Reading the interface of a nanobody designed against Vibrio LprI

The starting design is a 122-residue nanobody (VHH), modelled against a helical patch and neighbouring loops on a lysozyme inhibitor LprI N-terminal domain-containing protein from Vibrio. All the structures and binding outcomes here come from computation, and none has been measured.

Target sequence: MIWRLLVLITATALITLPSQAKSVQCNEKEWNKALAAQKRIDDRYNFHANKFNFWLSAYHRQVFLHDEFSSQELVSFWQSDKQQWHLKLEGQIRASRAAADNMNIETLQLRQMTPAIRLMESNWLSLNQACEEQGFALNMITSAGYIQVNQKLRKEVQKLMEKLEFLRSRYSQEAESLENARQPSQHN

Starting nanobody: EVQLQASGGGFVQPGGSLRLSCAASGSLSSLKAVGWFRQAPGKEREFVSAILNIGGTTSYYADSVKGRFTISRDNSKNTVYLQMNSLRAEDTATYYCAPEGAEARPNNPAYWGQGTQVTVSS

Modelled complex:
């Protein structure tokens, strides 16, 4: 006597979608909060851009000794009978390293803006979607404008970091060239 | 808070032109967007045109008015304009100007004002 067990497995798979952050309303409070946050991001970028403009001005006035003199001339300035040159070279090395360090610190701080700007883009996108659902055409158009501005701002942050790296590399090259001339491994 | 007041409405024949003004009580430059809306009797308020100043000046138009209406902004006069050309009977409405955020308060007269009547009739 063979018992056939029909097991009806009714698996009601509850598909739990990932919980999103609470949907924002397209209202004056949320809109003004987004505007204030956007202003803080714009002010942070302008702060870094102004610091770069200051360093760019100093860079344009800088005389780089590794450009003015050959490697052989720099080696000769480190000889024991050239003491007046030792102080100038040492001062230039210290100043160039300090400039490079400042630009590296600034680049690290500026890099932190990228996730902040992406978060701001996400906030504007949430508002844009809410305003579209509520039929608020002007707010929908305006929030789309802010999304595009932040996408552009991410590119401007990347450009500014590249410009800082250029200045850092120029000052780092100066310090390295002057220091290498003190201990010339390639000088016979 | 900047308040906006629409004016310049009137009677005009089909095919005619009219220029509406939206005067700001404070600095217009503090607003990133100003929109024109209209409401015909028995209909819901509808979007007409907007001018934005977010990374540059950009203008938007509803499909029903593209090519006929031009929005512009003069910060020195604290005013947004709507130049309406080739007017049609279906353009008859009360016209309102409002800042970004006003759509969240659709029945608040502080954001919408009284508007200005445009009547297109032969």
């Amino acid at each position: 006597m063979i018992w056939r067990l029909l097991v009806l497995i009714t698996a009601t798979a509850l598909i739990t979608l990932p919980s999103q952050a609470k949907s924002v309303q397209c209202n004056e409070k949320e809109w003004n909060k987004a505007l204030a946050a956007q202003k803080r991001i714009d002010d942070r970028y302008n702060f870094h851009a102004n610091k770069f403009n200051f360093w760019l001005s100093a860079y344009h006035r800088q005389v780089f000794l590794h450009d003015e003199f050959s490697s052989q001339e720099l080696v000769s300035f480190w000889q024991s009978d050239k003491q007046q040159w030792h102080l100038k070279l040492e001062g230039q090395i210290r100043a160039s390293r300090a400039a490079a360090d400042n630009m590296n610190i600034e680049t690290l701080q500026l890099r932190q803006m990228t996730p902040a700007i992406r978060l701001m883009e996400s906030n504007w996108l949430s508002l844009n979607q809410a305003c579209e659902e509520q039929g608020f055409a002007l707010n929908m158009i305006t929030s789309a404008g802010y999304i595009q501005v932040n996408q552009k701002l991410r590119k401007e942050v990347q450009k500014l970091m590249e410009k800082l790296e250029f200045l850092r590399s120029r000052y780092s090259q100066e310090a390295e060239s002057l220091e290498n001339a003190r201990q010339p491994s390639q000088h016979n | 808070e900047v308040q906006l007041q629409a004016s310049g409405g009137g009677f005009v024949q089909p095919g005619g032109s009219l220029r509406l003004s939206c005067a700001a009580s404070g600095s217009l430059s503090s607003l990133k967007a100003v929109g024109w809306f209209r409401q015909a009797p028995g209909k819901e308020r509808e979007f007409v045109s907007a001018i934005l100043n977010i990374g540059g000046t950009t203008s938007y138009y509803a499909d029903s008015v593209k090519g006929r209406f031009t929005i512009s902004r003069d910060n020195s006069k604290n005013t947004v304009y709507l130049q309406m050309n080739s007017l049609r009977a279906e353009d008859t409405a009360t016209y309102y100007c409002a800042p970004e955020g006003a759509e969240a308060r659709p029945n608040n007269p502080a954001y919408w004002g009284q508007g200005t009547q445009v009547t297109v009739s032969s």

Numbering runs sequentially along each chain, with no antibody scheme applied. The binder's A33 and framework F37 rest on target L138, while its F47, L52 and Y60 gather around target I141. Binder I54 lies across target T142, Y146 and V149, with K32 also meeting Y146.

In CDR3, binder E103 hydrogen bonds to the backbone of target A137, L138 and N139, and the backbone of binder G101 also bonds to N139. Binder E100 touches target W31, and A104 touches target N27. Target E28 takes a salt bridge from binder R105 and a hydrogen bond from Y111. Each step mutates the working design, meaning the best one so far, and is compared with it.

The first step is E103Q, which appears in the model to compromise binding. Glutamine still bonds to the backbone of target A137 and L138, but loses the N139 bond and keeps close packing only with F136. These residues sit where a target helix begins, and exposed backbone NH groups at such a spot suit a negative charge. A neutral amide is probably a poorer cap, and glutamate stays.

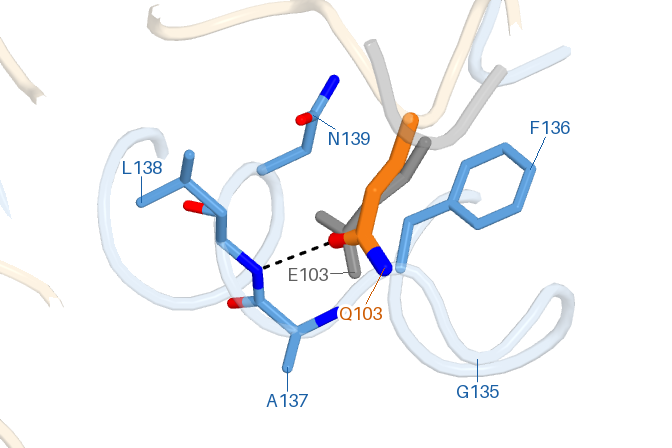
E103Q beside target F136, A137, L138 and N139, with the old side chain gray, the new one orange and target residues blue. Dashes in these pictures mark polar contacts in a single prediction; the text goes by what most predictions agree on, which may be fewer bonds.

Next, L52R/A98I/Y111S has a neutral influence on predicted binding. Binder R52 stays against target I141, bonds to its backbone and reaches G145, which binder I54 now touches too. I98 settles onto target L138, which alanine only grazed, while S111 gives up the bond to target E28. Gains and losses may cancel, or each may matter little. None of the three is kept.

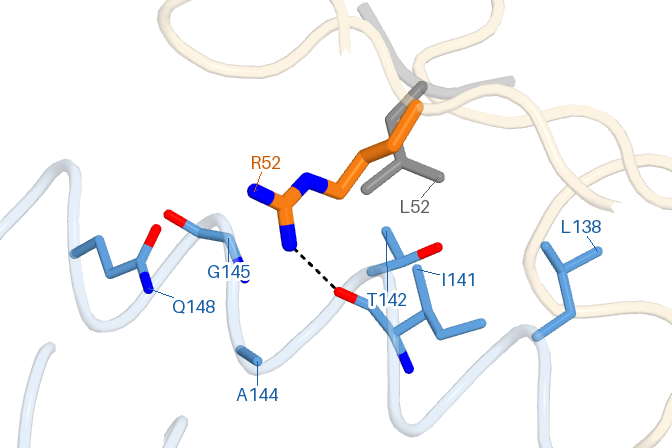
L52R with target I141, T142 and G145.

The A104I variant will presumably bind on par with the working design. Isoleucine extends the alanine's contact with target N27 to C26, E28, W31 and F136. Meanwhile binder E100 comes off target W31, and G101 loses its bond to N139. There is evidently room for a larger side chain, but this one brings no net gain and is not adopted.

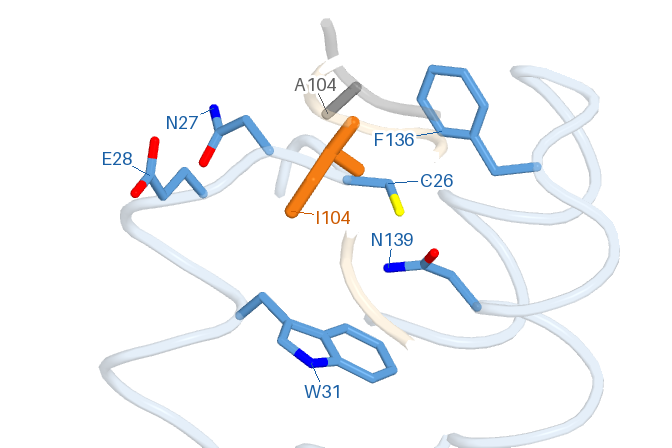
A104I among target C26, N27, E28, W31, F136 and N139.

With V34E/I54V/P99M, predicted affinity drops sharply. The model cannot place this binder with confidence, so there are no new contacts to read. Binder V34 and P99 had only brushed target L138, whereas I54 covered T142, Y146 and V149. A charge at 34, a position that usually faces the nanobody core, could be disruptive, but that is a guess. The set is discarded.

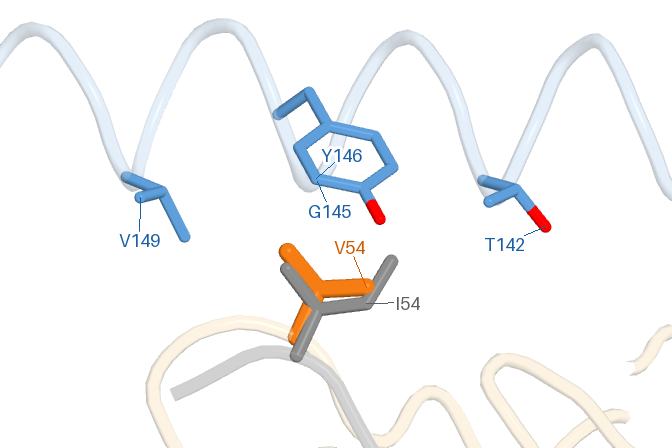
I54V near target T142, G145, Y146 and V149.

According to the prediction, I54T/E103H/A104R makes the binder much worse at holding the target. Again no reliable arrangement emerges. The mutations put a polar group on the target surface around Y146, remove the carboxylate from the start of the helix, and add a long cation where alanine met target N27. Any of these could contribute, and none is carried forward.

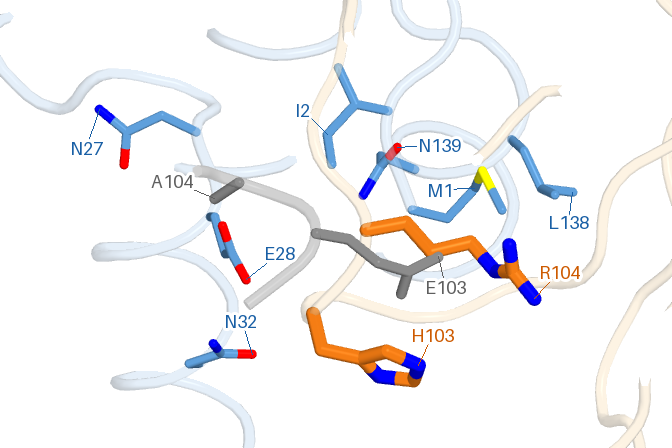
E103H and A104R with target N27, E28, N32, L138 and N139.

I54V/E103D/A104L appears to weaken binding in the model. Binder V54 touches target G145 and Y146 but no longer T142 or V149. L104 spreads over target C26, N27, W31, F136 and N139, while binder E100 leaves W31. D103 keeps the charge, yet shows the same reduced contacts as glutamine did. Reach may therefore matter at 103 as well as charge, though the other mutations blur that reading. The working design stands.

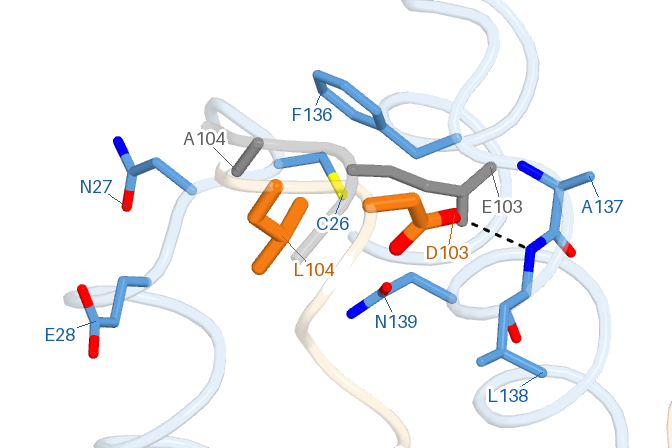
E103D and A104L near target C26, N27, F136, A137, L138 and N139.

Y111E, in CDR3, neither favors nor disfavors predicted binding. The hydrogen bond to target E28 disappears, and glutamate finds no lasting partner. Binder E100 also loses target W31, and E103 its bond to N139. Together with the earlier serine, this suggests that Y111 is dispensable, though it stays in place. It also hints that E103Q suffered from more than the missing N139 bond.

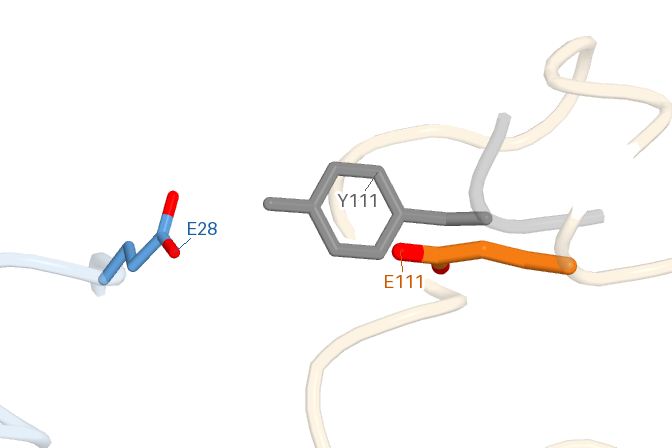
Y111E and target E28.

The K32L/G101L/E103H variant is expected to bind more weakly than the working design. Binder L32 keeps target Y146 and adds L35, L101 trades the backbone bond to N139 for contact with W31, and P106 picks up F136. H103 still touches target F136 but bonds only to A137. Binder A33, F37 and I54 also lose target T142, L138 and V149, respectively. The new greasy contacts seem not to repay a weaker cap and a looser fit, so these mutations are dropped.

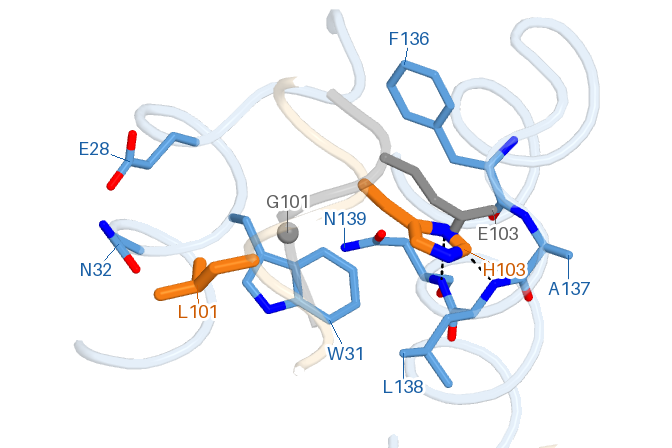
E103H and G101L with target W31, F136, A137, L138 and N139.

For A104F, predicted affinity goes up. Where alanine met only target N27, the ring lies against C26, N27, E28, W31, F136 and N139. As with isoleucine, binder E100 loses W31 and G101 loses its N139 bond. The two substitutions touch much the same residues, so the difference probably lies in fit: a broad, flat ring may suit the space by target W31 and F136 better than a branched chain. A104F enters the working design.

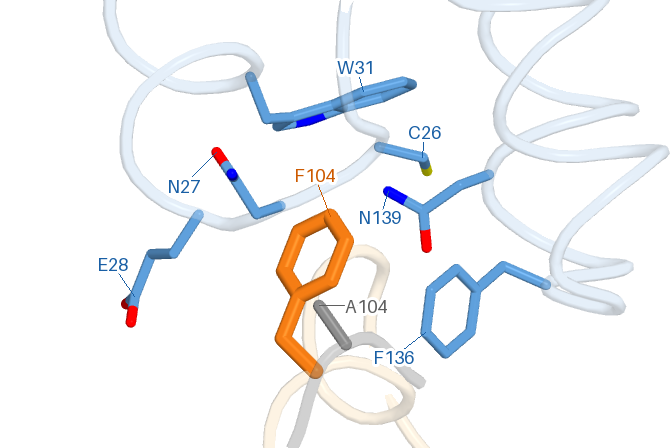
A104F among target C26, N27, E28, W31, F136 and N139.

By the prediction, F104L/R105Y/P109E leaves the binder far less able to hold the target. Leucine loses the ring's contacts with target W31 and N139. Y105 leans on target E28 and hydrogen bonds to it, replacing the salt bridge. Position 109 has no persistent target contact either way, although losing proline could loosen CDR3. Giving up the ring is a plausible cause, but it is not isolated here. All three are set aside.

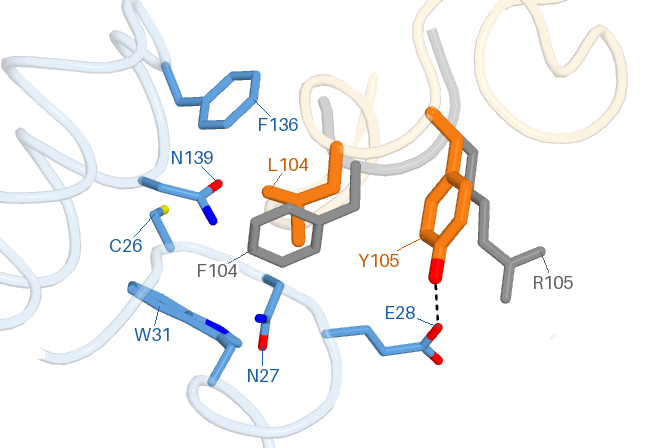
F104L and R105Y beside target N27, E28, W31, F136 and N139.

In the model, E103L appears to cost binding strength. Leucine touches target F136 and L138, but its side chain cannot hydrogen bond, and the bonds to the target backbone all vanish. Binder E100 gains contact with target W31 and L138 without making up the difference. This supports the idea that 103 works as a polar cap, and glutamate is retained.

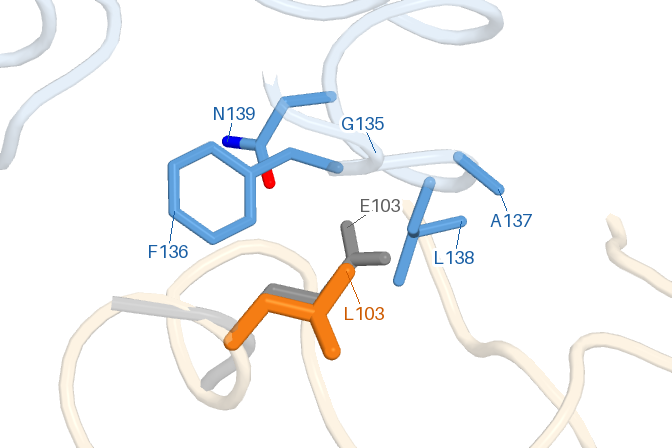
E103L beside target F136, A137, L138 and N139.

G35R, at the end of CDR1, strongly disfavors predicted binding. Glycine made only glancing contact with target L138, and with arginine the model finds no convincing complex. The likely explanation is crowding, since L138 already nestles against nearby binder residues and may leave no space for a long, charged side chain. Glycine stays.

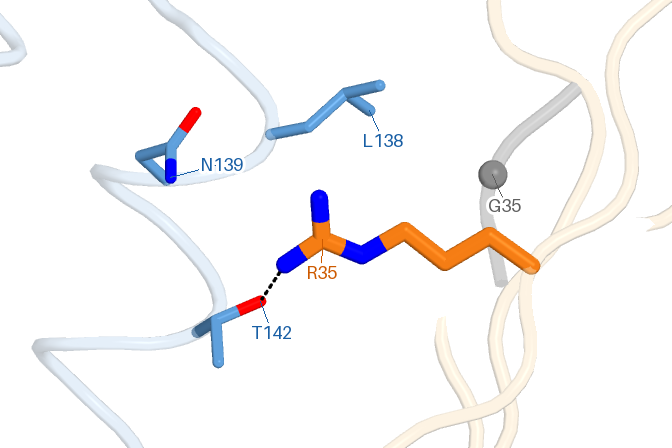
G35R near target L138, N139 and T142.

The R105K variant should, by the model, bind about as well as the working design. Lysine preserves the salt bridge to target E28, so this contact does not seem to need arginine's particular shape. With nothing gained, the mutation is not taken up.

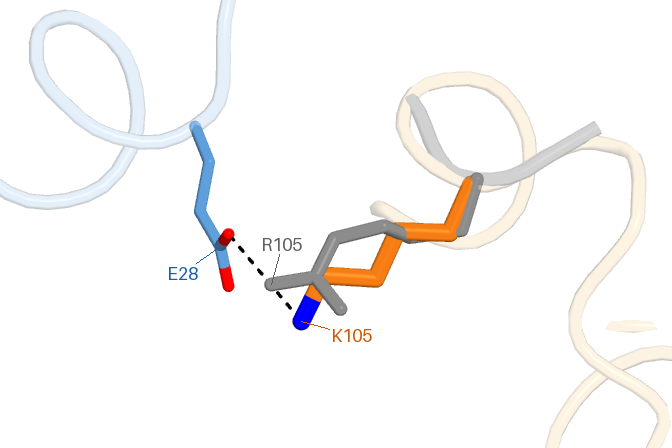
R105K and target E28.

With I54L, predicted affinity stays flat. In the working design, binder I54 covers target Y146 and V149, and leucine shifts that to G145 and Y146. An equally large hydrophobic side chain apparently serves just as well on this helix face. Isoleucine remains.

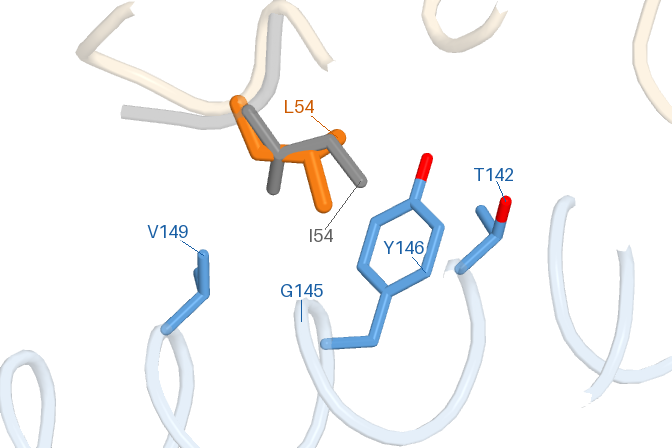
I54L with target G145, Y146 and V149, the old binder overlaid on the new pose.

According to the prediction, P99V/E100P/R105H makes the binder better at holding the target. Binder E100 had only skimmed target W31, L138 and T142, and proline sits firmly against them. Binder G101 regains its backbone bond to target N139, H105 hydrogen bonds to E28 in place of the salt bridge, and V99 stays as marginal to L138 as proline was. Binder A33 loses its packing with L138, and E103 with A137 and L138.

A compact, nonpolar proline that also stiffens the loop is an appealing explanation, but no variant separates it from its companions. All three join the working design.

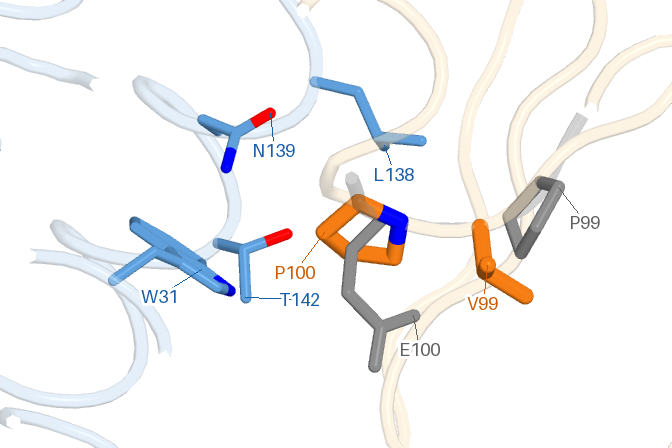
E100P and P99V with target W31, L138, N139 and T142.

I54G/G55N/P100R appears to compromise modelled binding severely. Glycine at 54 abandons target Y146 and V149, while N55 reaches target K152 where glycine had just grazed V149. R100 keeps target W31 but loses L138 and T142. Stripping nonpolar contact from two areas at once probably explains the drop, though their shares are unknown. The mutations are not kept.

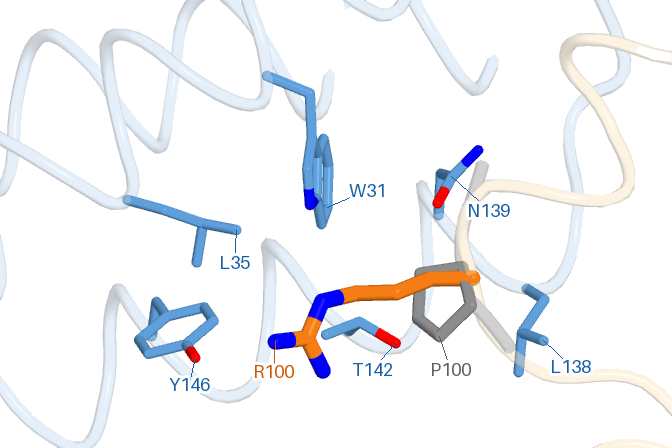
P100R near target W31, L138, N139 and T142.

The best design overall is the starting nanobody with P99V/E100P/A104F/R105H. It is predicted to bind far better than the start, and its interface is modelled with confidence.

Final nanobody: EVQLQASGGGFVQPGGSLRLSCAASGSLSSLKAVGWFRQAPGKEREFVSAILNIGGTTSYYADSVKGRFTISRDNSKNTVYLQMNSLRAEDTATYYCAVPGAEFHPNNPAYWGQGTQVTVSS

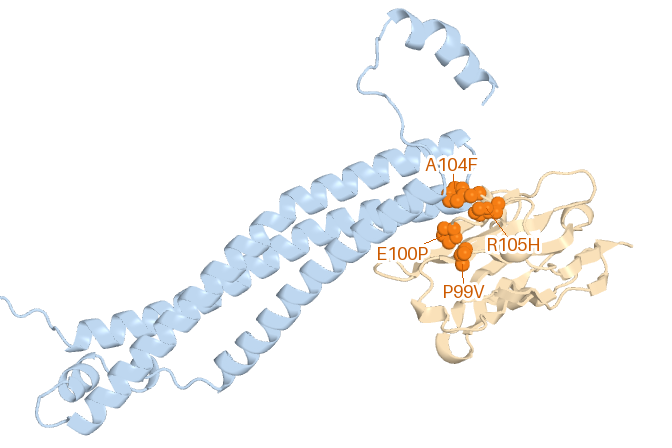
The whole final complex, with the target pale blue, the binder pale orange and side chains that differ from the start as orange spheres.

For this target, the predictions favor glutamate at binder 103, capping the backbone at target A137 and L138, and an aromatic ring at 104 beside target W31 and F136. They favor proline at 100 against target W31, L138 and T142, with the caveat that it arrived together with V99 and H105. Binder 105 can meet target E28 with arginine, lysine or, in that combination, histidine, while 111 seems to matter little.

Along the helix, the predictions favor isoleucine or leucine at binder 54 on target Y146. The best design also keeps A33 on target T142, F37 on L138, F47, L52 and Y60 around I141, and the G101 backbone bond to N139. The clearest things to avoid are replacing E103 and putting arginine at 35. On evidence from combined mutations only, the predictions also discourage a smaller residue at 54, a charge at 34 and arginine at 100.